A binder for this SnoaL-like domain from Corynebacterium must cover a chemically mixed surface, where aromatic and aliphatic side chains lie among many acidic ones. The problem is to bury the nonpolar groups without stranding charges away from water.

The target sequence is: MNLSPDITPEGAGSIVNNSIRFDRSLAGSVEEIFEAVYAIMVSPDGTVDFHYGDDGNATGEVLTKDVPHTLVHTWSGPGLPVSTVTWKCGEGSIRLLHEGVVGDEAVEYAVCWHLTLDRLSGDTSDVDKLYQYYGHVA

The starting binder, a 74-residue design with three helices, is: MSPEEILAALRRIAKEFAKNPEKFDEYYEKLRELKRELRSNYGGGELGSRVFRRIFIFLPMINFYRRFLEFRRR

Predicted structure:
Amino acid sequence: MNLSPDITPEGAGSIVNNSIRFDRSLAGSVEEIFEAVYAIMVSPDGTVDFHYGDDGNATGEVLTKDVPHTLVHTWSGPGLPVSTVTWKCGEGSIRLLHEGVVGDEAVEYAVCWHLTLDRLSGDTSDVDKLYQYYGHVA
Amino acid sequence: MSPEEILAALRRIAKEFAKNPEKFDEYYEKLRELKRELRSNYGGGELGSRVFRRIFIFLPMINFYRRFLEFRRR
Repeated sequence: MNLSPDITPEGAGSIVNNSIRFDRSLAGSVEEIFEAVYAIMVSPDGTVDFHYGDDGNATGEVLTKDVPHTLVHTWSGPGLPVSTVTWKCGEGSIRLLHEGVVGDEAVEYAVCWHLTLDRLSGDTSDVDKLYQYYGHVA
Repeated sequence: MSPEEILAALRRIAKEFAKNPEKFDEYYEKLRELKRELRSNYGGGELGSRVFRRIFIFLPMINFYRRFLEFRRR
């Protein structure tokens, strides 16, 4: 099935100049939204440390913690350049900016963030359509 | 498995995970199997390295969902 490039998935982000941006509406006060983002992204020791079993997945450090509005942290994984993630929380809203994303990895990151934000907002998406959309606009 | 077949398997796992995210342990194990297959067959090659990086981009998404569920229980 061919999908028109003009058909934008609900909640889609953009890929521009090695950066990925999302703007989403979701339930919650700015404080509730920030608390969720921080609890999920930052480990108890104050670092970003996403691993499972013996395998490292992603690590990073918190650069800015401006409660309840802004969380900035780095993002690094095996073979991946270090990049920076900015979360900006508002009343009923969340913005994500991922900078320093290079090359063909941008599509994979965009799909993964899209699905991640769907979880926060309670939405669902057709994964095949996401890969088609982001592959076309990247 | 070819690099193209591994990428297709990754995307199938992503699709199934989106439908049944509570089964994240099962999908993580499937990703680990793909990672081992890629490393065994393509370690050090440029094409293998590009495919390998995509698996590492996807793996944290499973961990995000696990942490999301733990947060919601509180």

All structures and binding outcomes here are computational predictions, and none comes from an experiment. Each step mutates the reference, the best design so far. Mutated residues belong to the binder, and the partners they touch belong to the target.

## Step 1: K35I, I57F, P60Y, F71I

In the starting binder, Lys35 pairs with Asp55, Ile57 lies against Leu80, Glu105, Glu108 and Tyr109, Pro60 meets Phe50 and Trp75, and Phe71 covers Glu35, Ala36 and Ala39. The mutations yield a binder predicted to grip just as firmly, so the reference stands. Phe57 and Tyr60 both reach Trp75 and Trp113, but Ile35 loses the salt bridge and Ile71 retains only Ala39. Gains and losses may cancel.

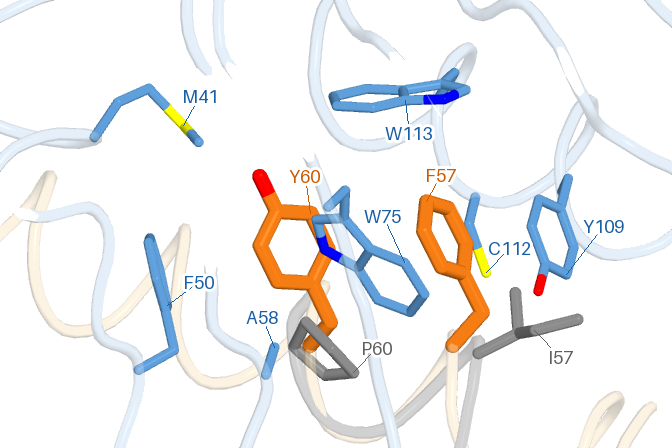
I57F and P60Y near target Phe50, Trp75 and Trp113, with old side chains gray, new ones orange and target residues blue. Each close-up shows one of several predicted models, with close polar atoms joined by dashes; the text follows the consensus of the predictions, so the two can differ.

## Step 2: L10F, F71Y

Leu10 grazes Glu108, while Phe71 rests on Glu35, Ala36 and Ala39. The prediction flags an affinity loss, and the pair is discarded. Phe10 packs against Glu108, Tyr71 keeps the same partners, and binder Phe68 leaves target Leu120. These small shifts do not clearly explain the loss.

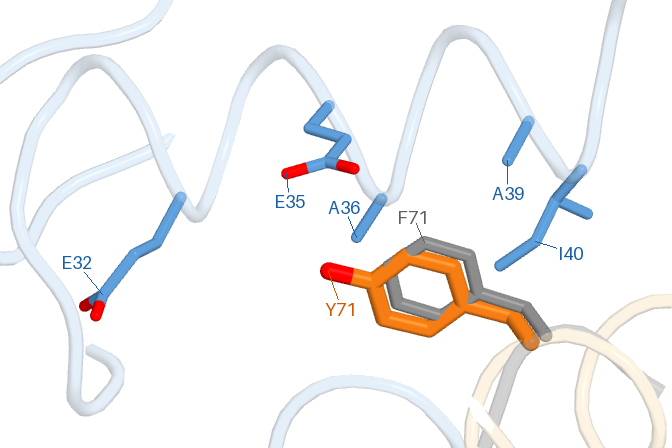
F71Y beside target Glu35, Ala36 and Ala39.

## Step 3: E33G, R54A, P60A, F64I

Glu33 has no stable partner, Arg54 pairs with Asp104, Pro60 touches Phe50, Asn57, Ala58 and Trp75, and Phe64 contacts Ile40, Met41, Thr116 and Leu120. The computed call is that binding is up, and this variant becomes the reference. Gly33 remains unengaged, Ala54 forfeits the salt bridge, and Ala60 keeps Trp75. Ile64 now reaches Phe50, Trp75 and Trp113 alongside Ile40 and Met41. A better fit among these aromatics is plausible, as is a more regular helix without proline, but neither effect is isolated.

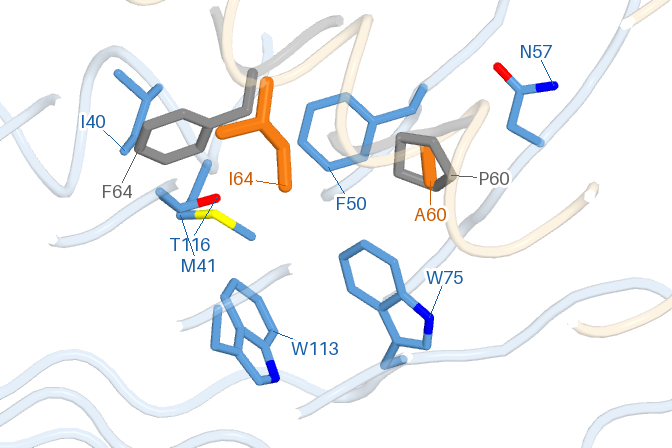
F64I and P60A among target Met41, Phe50, Trp75 and Trp113.

## Step 4: A60S, R66K

Ala60 touches Trp75, and Arg66 lies on Tyr52. The variant's predicted grip is no tighter or looser, and it is not retained. Ser60 and Lys66 keep those partners, probably because one stays small and the other long and cationic.

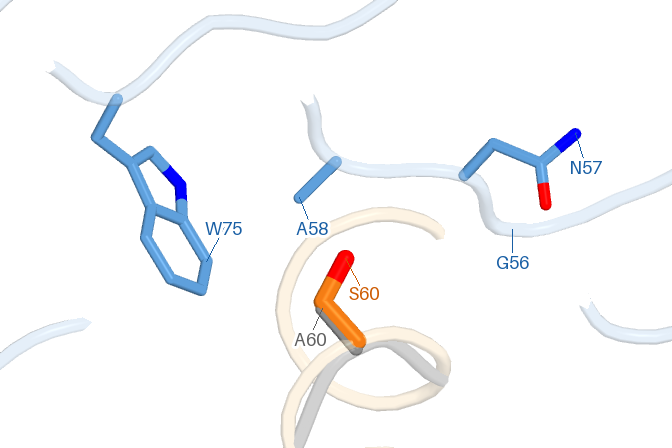
A60S beside target Trp75.

## Step 5: Y28I, F68L

Tyr28 lies on Tyr52 and hydrogen-bonds to Asp55 and Asn57, while Phe68 contacts Ile40, Arg119 and Leu120. Against the reference, modelled binding is a tie, so neither mutation is kept. Ile28 disengages, whereas Leu68 preserves its neighbours, suggesting that they need no aromatic ring. New contacts from binder Arg72 to target Arg119 and Leu120 may offset the loss.

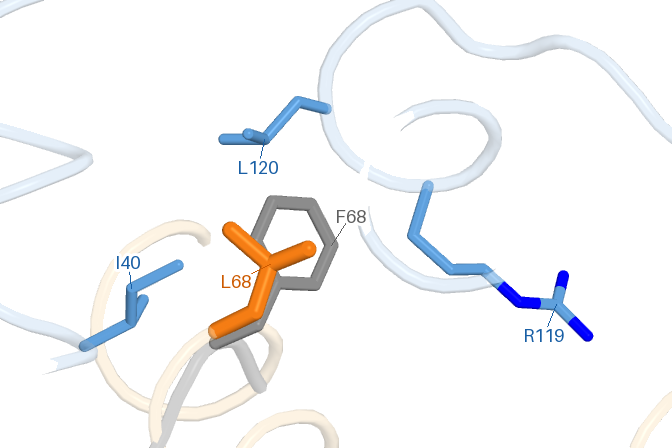
F68L near target Ile40, Arg119 and Leu120.

## Step 6: M61A, I64T

Met61 touches Cys112 and Leu115, and Ile64 sits among Ile40, Met41, Phe50, Trp75 and Trp113. Predicted binding stays level, leaving the reference in place. Ala61 keeps only Cys112, while Thr64 retains Phe50 and hydrogen-bonds to Thr116. That bond may compensate for lost packing.

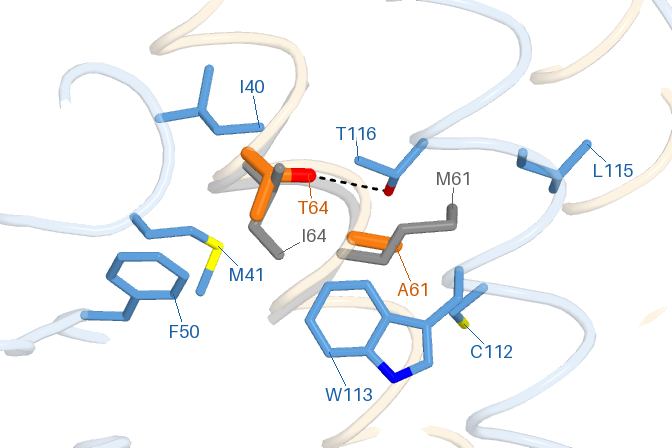
I64T and M61A near target Phe50, Cys112 and Thr116.

## Step 7: I57V, F68W

Ile57 spans Leu80, Glu105, Glu108, Tyr109 and Cys112, and Phe68 meets Ile40, Arg119 and Leu120. The resulting binder is expected to hold as firmly as the reference, which remains. Val57 gives up Leu80 and Glu105, and Trp68 gives up Leu120. Both positions seem to allow some variation in size.

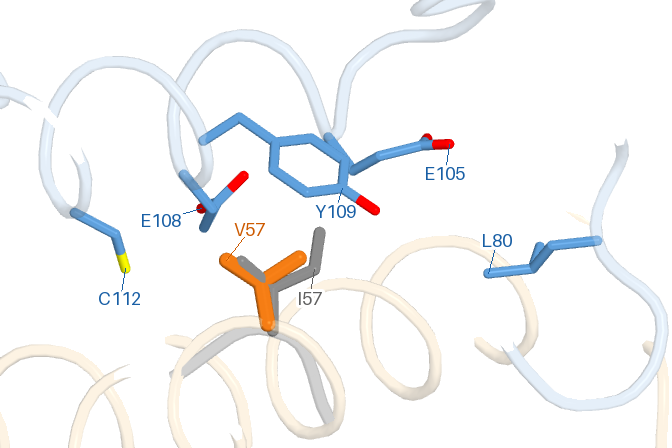
I57V near target Glu108, Tyr109 and Cys112.

## Step 8: R32K, R66L

Arg32 forms a salt bridge with Asp55, and Arg66 rests on Tyr52. The model flags no change in affinity, and the pair is set aside. Lys32 finds no lasting partner, while Leu66 still covers Tyr52, a contact that apparently needs only hydrocarbon. A new bridge from binder Arg50 to target Glu108 may balance the broken one.

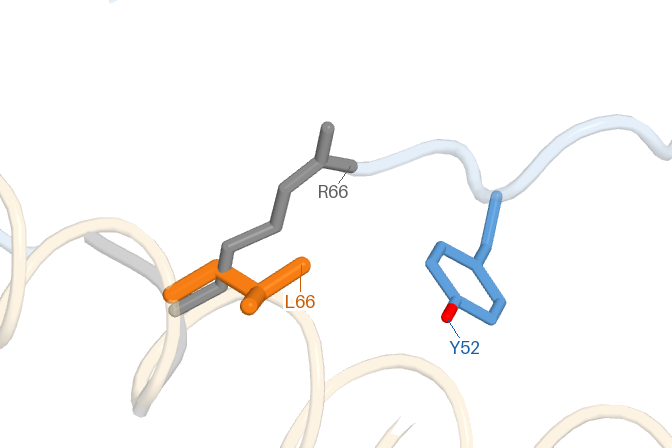
R66L against target Tyr52.

## Step 9: L10F, F56H

Leu10 only brushes Glu108, and Phe56 lies on Pro78. Here the prediction is that binding is up, making this the new reference. Phe10 packs against Glu108, while His56 keeps Pro78 and hydrogen-bonds to the Asn57 backbone. A polar ring may suit exposed backbone better than phenylalanine does. Since L10F also appeared in the unfavourable step 2, histidine is the likelier contributor, though it is not tested alone.

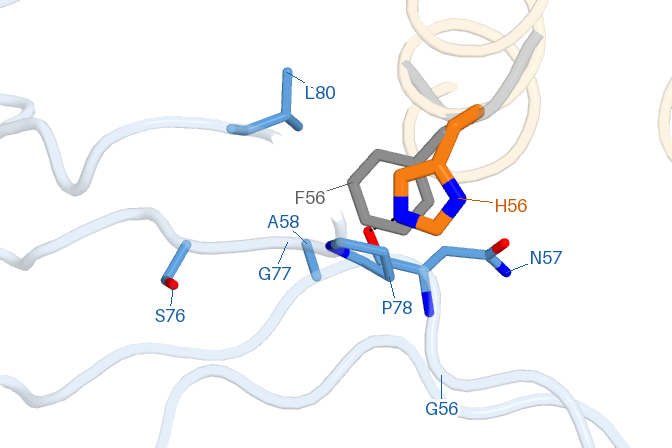
F56H near target Asn57 and Pro78.

## Step 10: R11Y, R32Y

Arg11 lies against Tyr131, and Arg32 pairs with Asp55. The variant's computed grip is unchanged, as is the reference. Tyr11 keeps Tyr131, and Tyr32 covers Tyr52 and Asp55. Binder Lys35 regains a salt bridge to Asp55, perhaps standing in for the arginine.

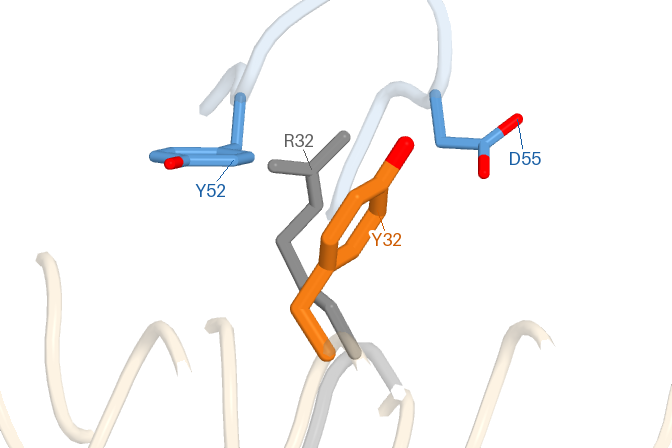
R32Y beside target Tyr52 and Asp55.

## Step 11: R50A, R53K, I57M, R66L

Arg50 pairs with Asp104 and Arg53 with Glu105, Ile57 extends from Leu80 to Cys112, and Arg66 touches Tyr52. In predicted binding, the advantage goes to the reference, which is kept. Lys53 and Leu66 preserve their contacts, but Ala50 disengages and Met57 misses Cys112. With binder Arg54 already gone, losing the remaining bridge to Asp104 may be costly.

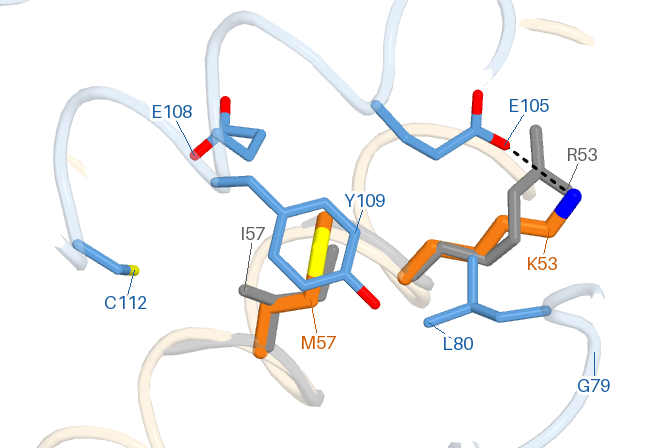
I57M and R53K near target Leu80, Glu105 and Cys112.

## Step 12: F17S, H56F, F58M, F68L

Phe17 skims Arg119, His56 bonds to the Asn57 backbone, Phe58 packs against Cys112, and Phe68 meets Arg119 and Leu120. Predicted binding drops sharply, and the variant is rejected. Ser17 disengages, Phe56 packs more widely but cannot form the hydrogen bond, and Met58 leaves Cys112. Leu68 keeps its partners and was tolerated in step 5, so the other mutations are more suspect. Removing the rings at 17 and 58 might also loosen the binder's own core.

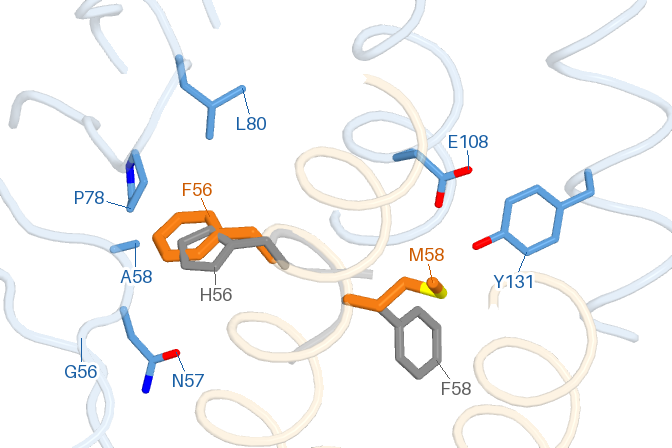
H56F and F58M near target Asn57, Pro78, Glu108 and Tyr131.

## Step 13: N63M, F68I

Asn63 touches Phe50, and Phe68 rests on Arg119 and Leu120. These mutations give a binder modelled to grip equally well, and they are not adopted. Met63 adds Tyr52 and Ile68 adds Ile40, but binder Ile64 loses Ile40, so packing may merely be redistributed.

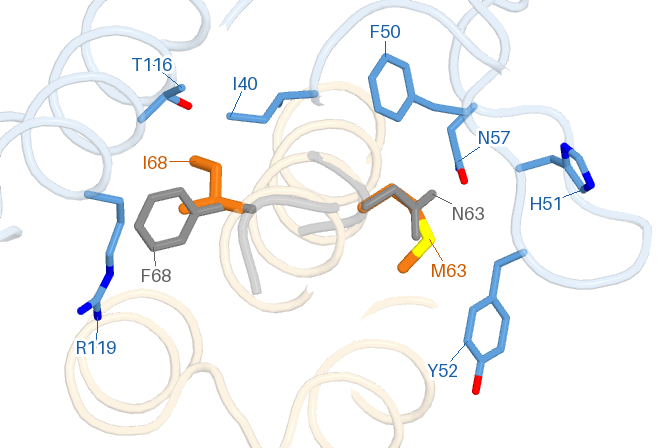
F68I and N63M near target Ile40, Phe50, Tyr52 and Arg119.

## Step 14: Y65I, F71Y

Tyr65 leans on Arg119, and Phe71 covers Glu35, Ala36 and Ala39. The calculation flags an affinity gain, and both mutations enter the reference. Ile65 settles against Leu115 and Thr116, Tyr71 exchanges Glu35 for Ile40, and binder Ala18 reaches target Leu115. The smaller residue at 65 may let the helices close together. F71Y was also part of the loss in step 2, so any benefit from it probably depends on context.

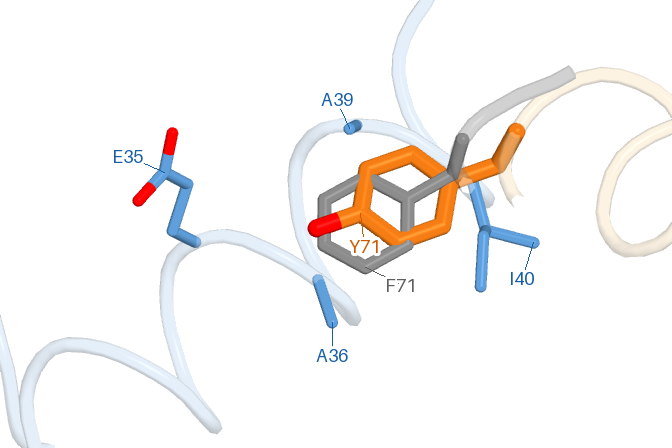
F71Y near target Ala36, Ala39 and Ile40.

## Step 15: R67K, F68I

Arg67 hydrogen-bonds to the backbone of Ile40 and Asp49, while Phe68 contacts Ile40, Arg119 and Leu120. The modelled call is that binding is flat, so the reference holds. Lys67 loses those bonds and touches only Phe50. Ile68 adds Thr116 and binder Arg72 engages target Leu120, which may compensate.

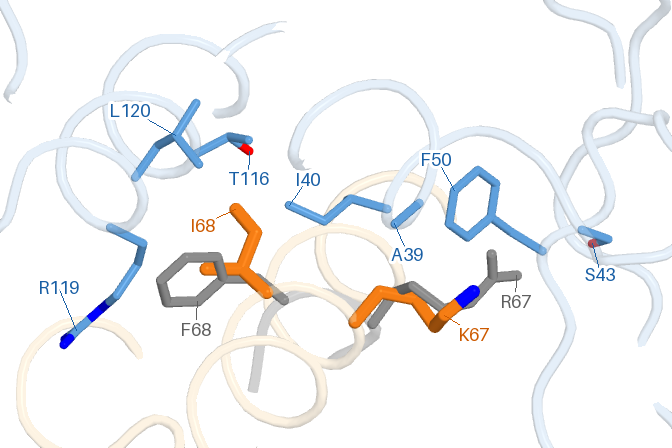
R67K and F68I near target Ile40, Phe50, Thr116 and Leu120.

## Step 16: R32V, R50K, M61A, R72F

Arg32 now pairs with Asp54, and Arg50 with Asp104. Met61 sits among Trp75, Tyr109, Cys112 and Trp113, and Arg72 bonds to the Arg119 backbone. The variant's predicted grip is looser, and it is dropped. Lys50 keeps its bridge, but Val32 loses its own, Phe72 trades the hydrogen bond for packing on Leu120, and Ala61 retains only Cys112. M61A was tolerated in step 6, but methionine now has aromatic neighbours, so its removal may cost more.

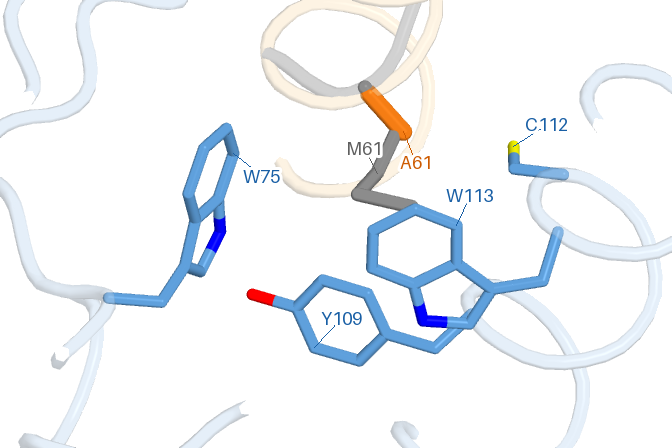
M61A near target Trp75, Tyr109, Cys112 and Trp113.

## Step 17: R32Q, L59I

Arg32 bridges to Asp54 and lies on Asp55, while Leu59 grazes Asp55 and Gly56. Computed binding is a tie with the reference, which stays. Gln32 and Ile59 make only glancing contacts. The lost bridge seems to contribute little, which points to the other mutations in step 16.

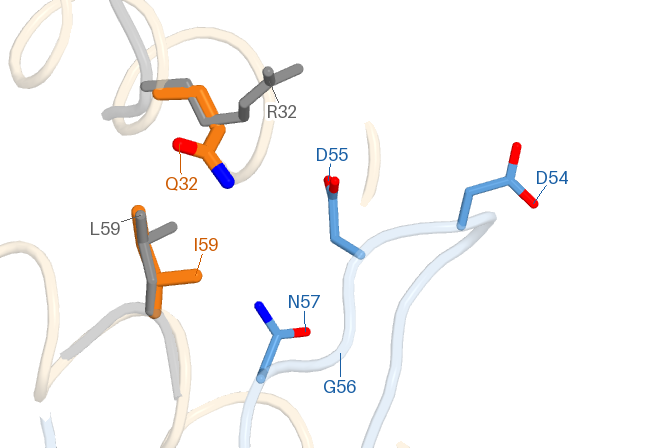
R32Q and L59I near target Asp54, Asp55 and Asn57.

## Step 18: A14R, A18V, I57K, Y71F

Ala14 brushes Val127 and Tyr131, Ala18 meets Leu115 and Arg119, Ile57 lies on Glu105, Glu108 and Tyr109, and Tyr71 covers Ala36, Ala39 and Ile40. Predicted binding falls steeply, and the reference is retained. Arg14 hydrogen-bonds to Tyr131, Val18 adds Val127, and Lys57 pairs with Glu105, but Lys57 leaves Tyr109 and Phe71 leaves Ile40. Partly burying a charge at 57 may outweigh the new bonds, and the larger residues at 14 and 18 may displace the first helix.

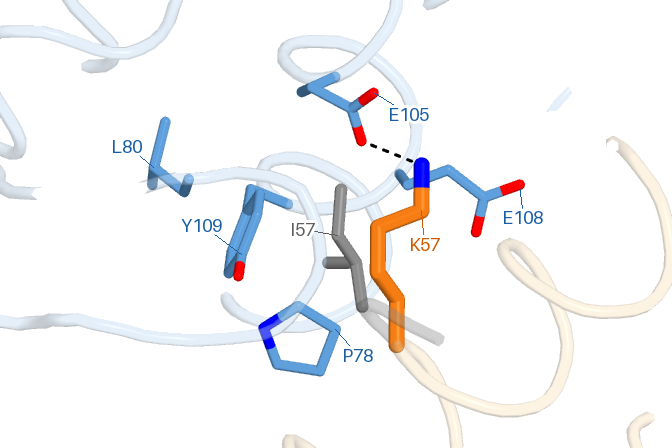
I57K near target Pro78, Glu105 and Tyr109.

## What the target asks of a binder

The best design comes from step 14 and carries L10F, E33G, R54A, F56H, P60A, F64I, Y65I and F71Y. It is predicted to bind far better than the start, with a confidently modelled interface.

Its sequence is: MSPEEILAAFRRIAKEFAKNPEKFDEYYEKLRGLKRELRSNYGGGELGSRVFRAIHIFLAMINIIRRFLEYRRR

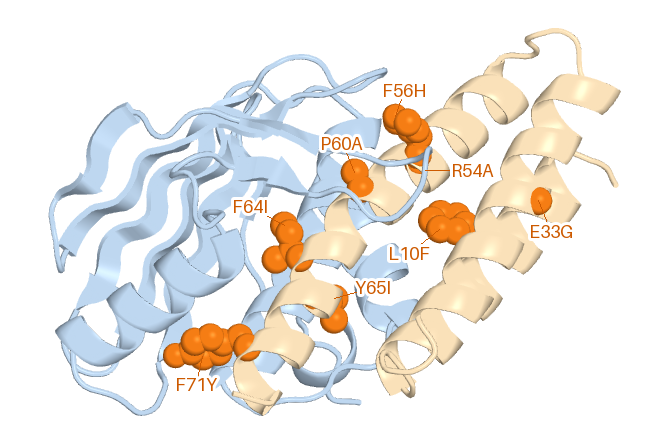
The final complex, with the target pale blue, the binder pale orange and side chains that differ from the start as orange spheres.

The predictions favour a largely nonpolar face on the binder's third helix, although grouped mutations leave individual contributions uncertain. Binder Met61 and Ile64 fit against target Trp75 and Trp113, Ile57 and Phe58 cover target Tyr109 and Cys112, and Ile65 meets target Leu115 and Thr116. Binder position 60 does well with a small residue, 68 accepts varied hydrophobic ones, and 71 suits an aromatic ring over target Ala36 and Ala39.

Around this face, the models favour histidine at binder position 56, near the target's Pro78 loop, and cations at 50 and 53, facing target Asp104 and Glu105. Binder positions 32 and 66 are permissive. The changes to avoid, each seen only in combination, are placing a charge at 57, enlarging 14 and 18, removing the rings at 17 and 58, and leaving target Asp104 unpaired.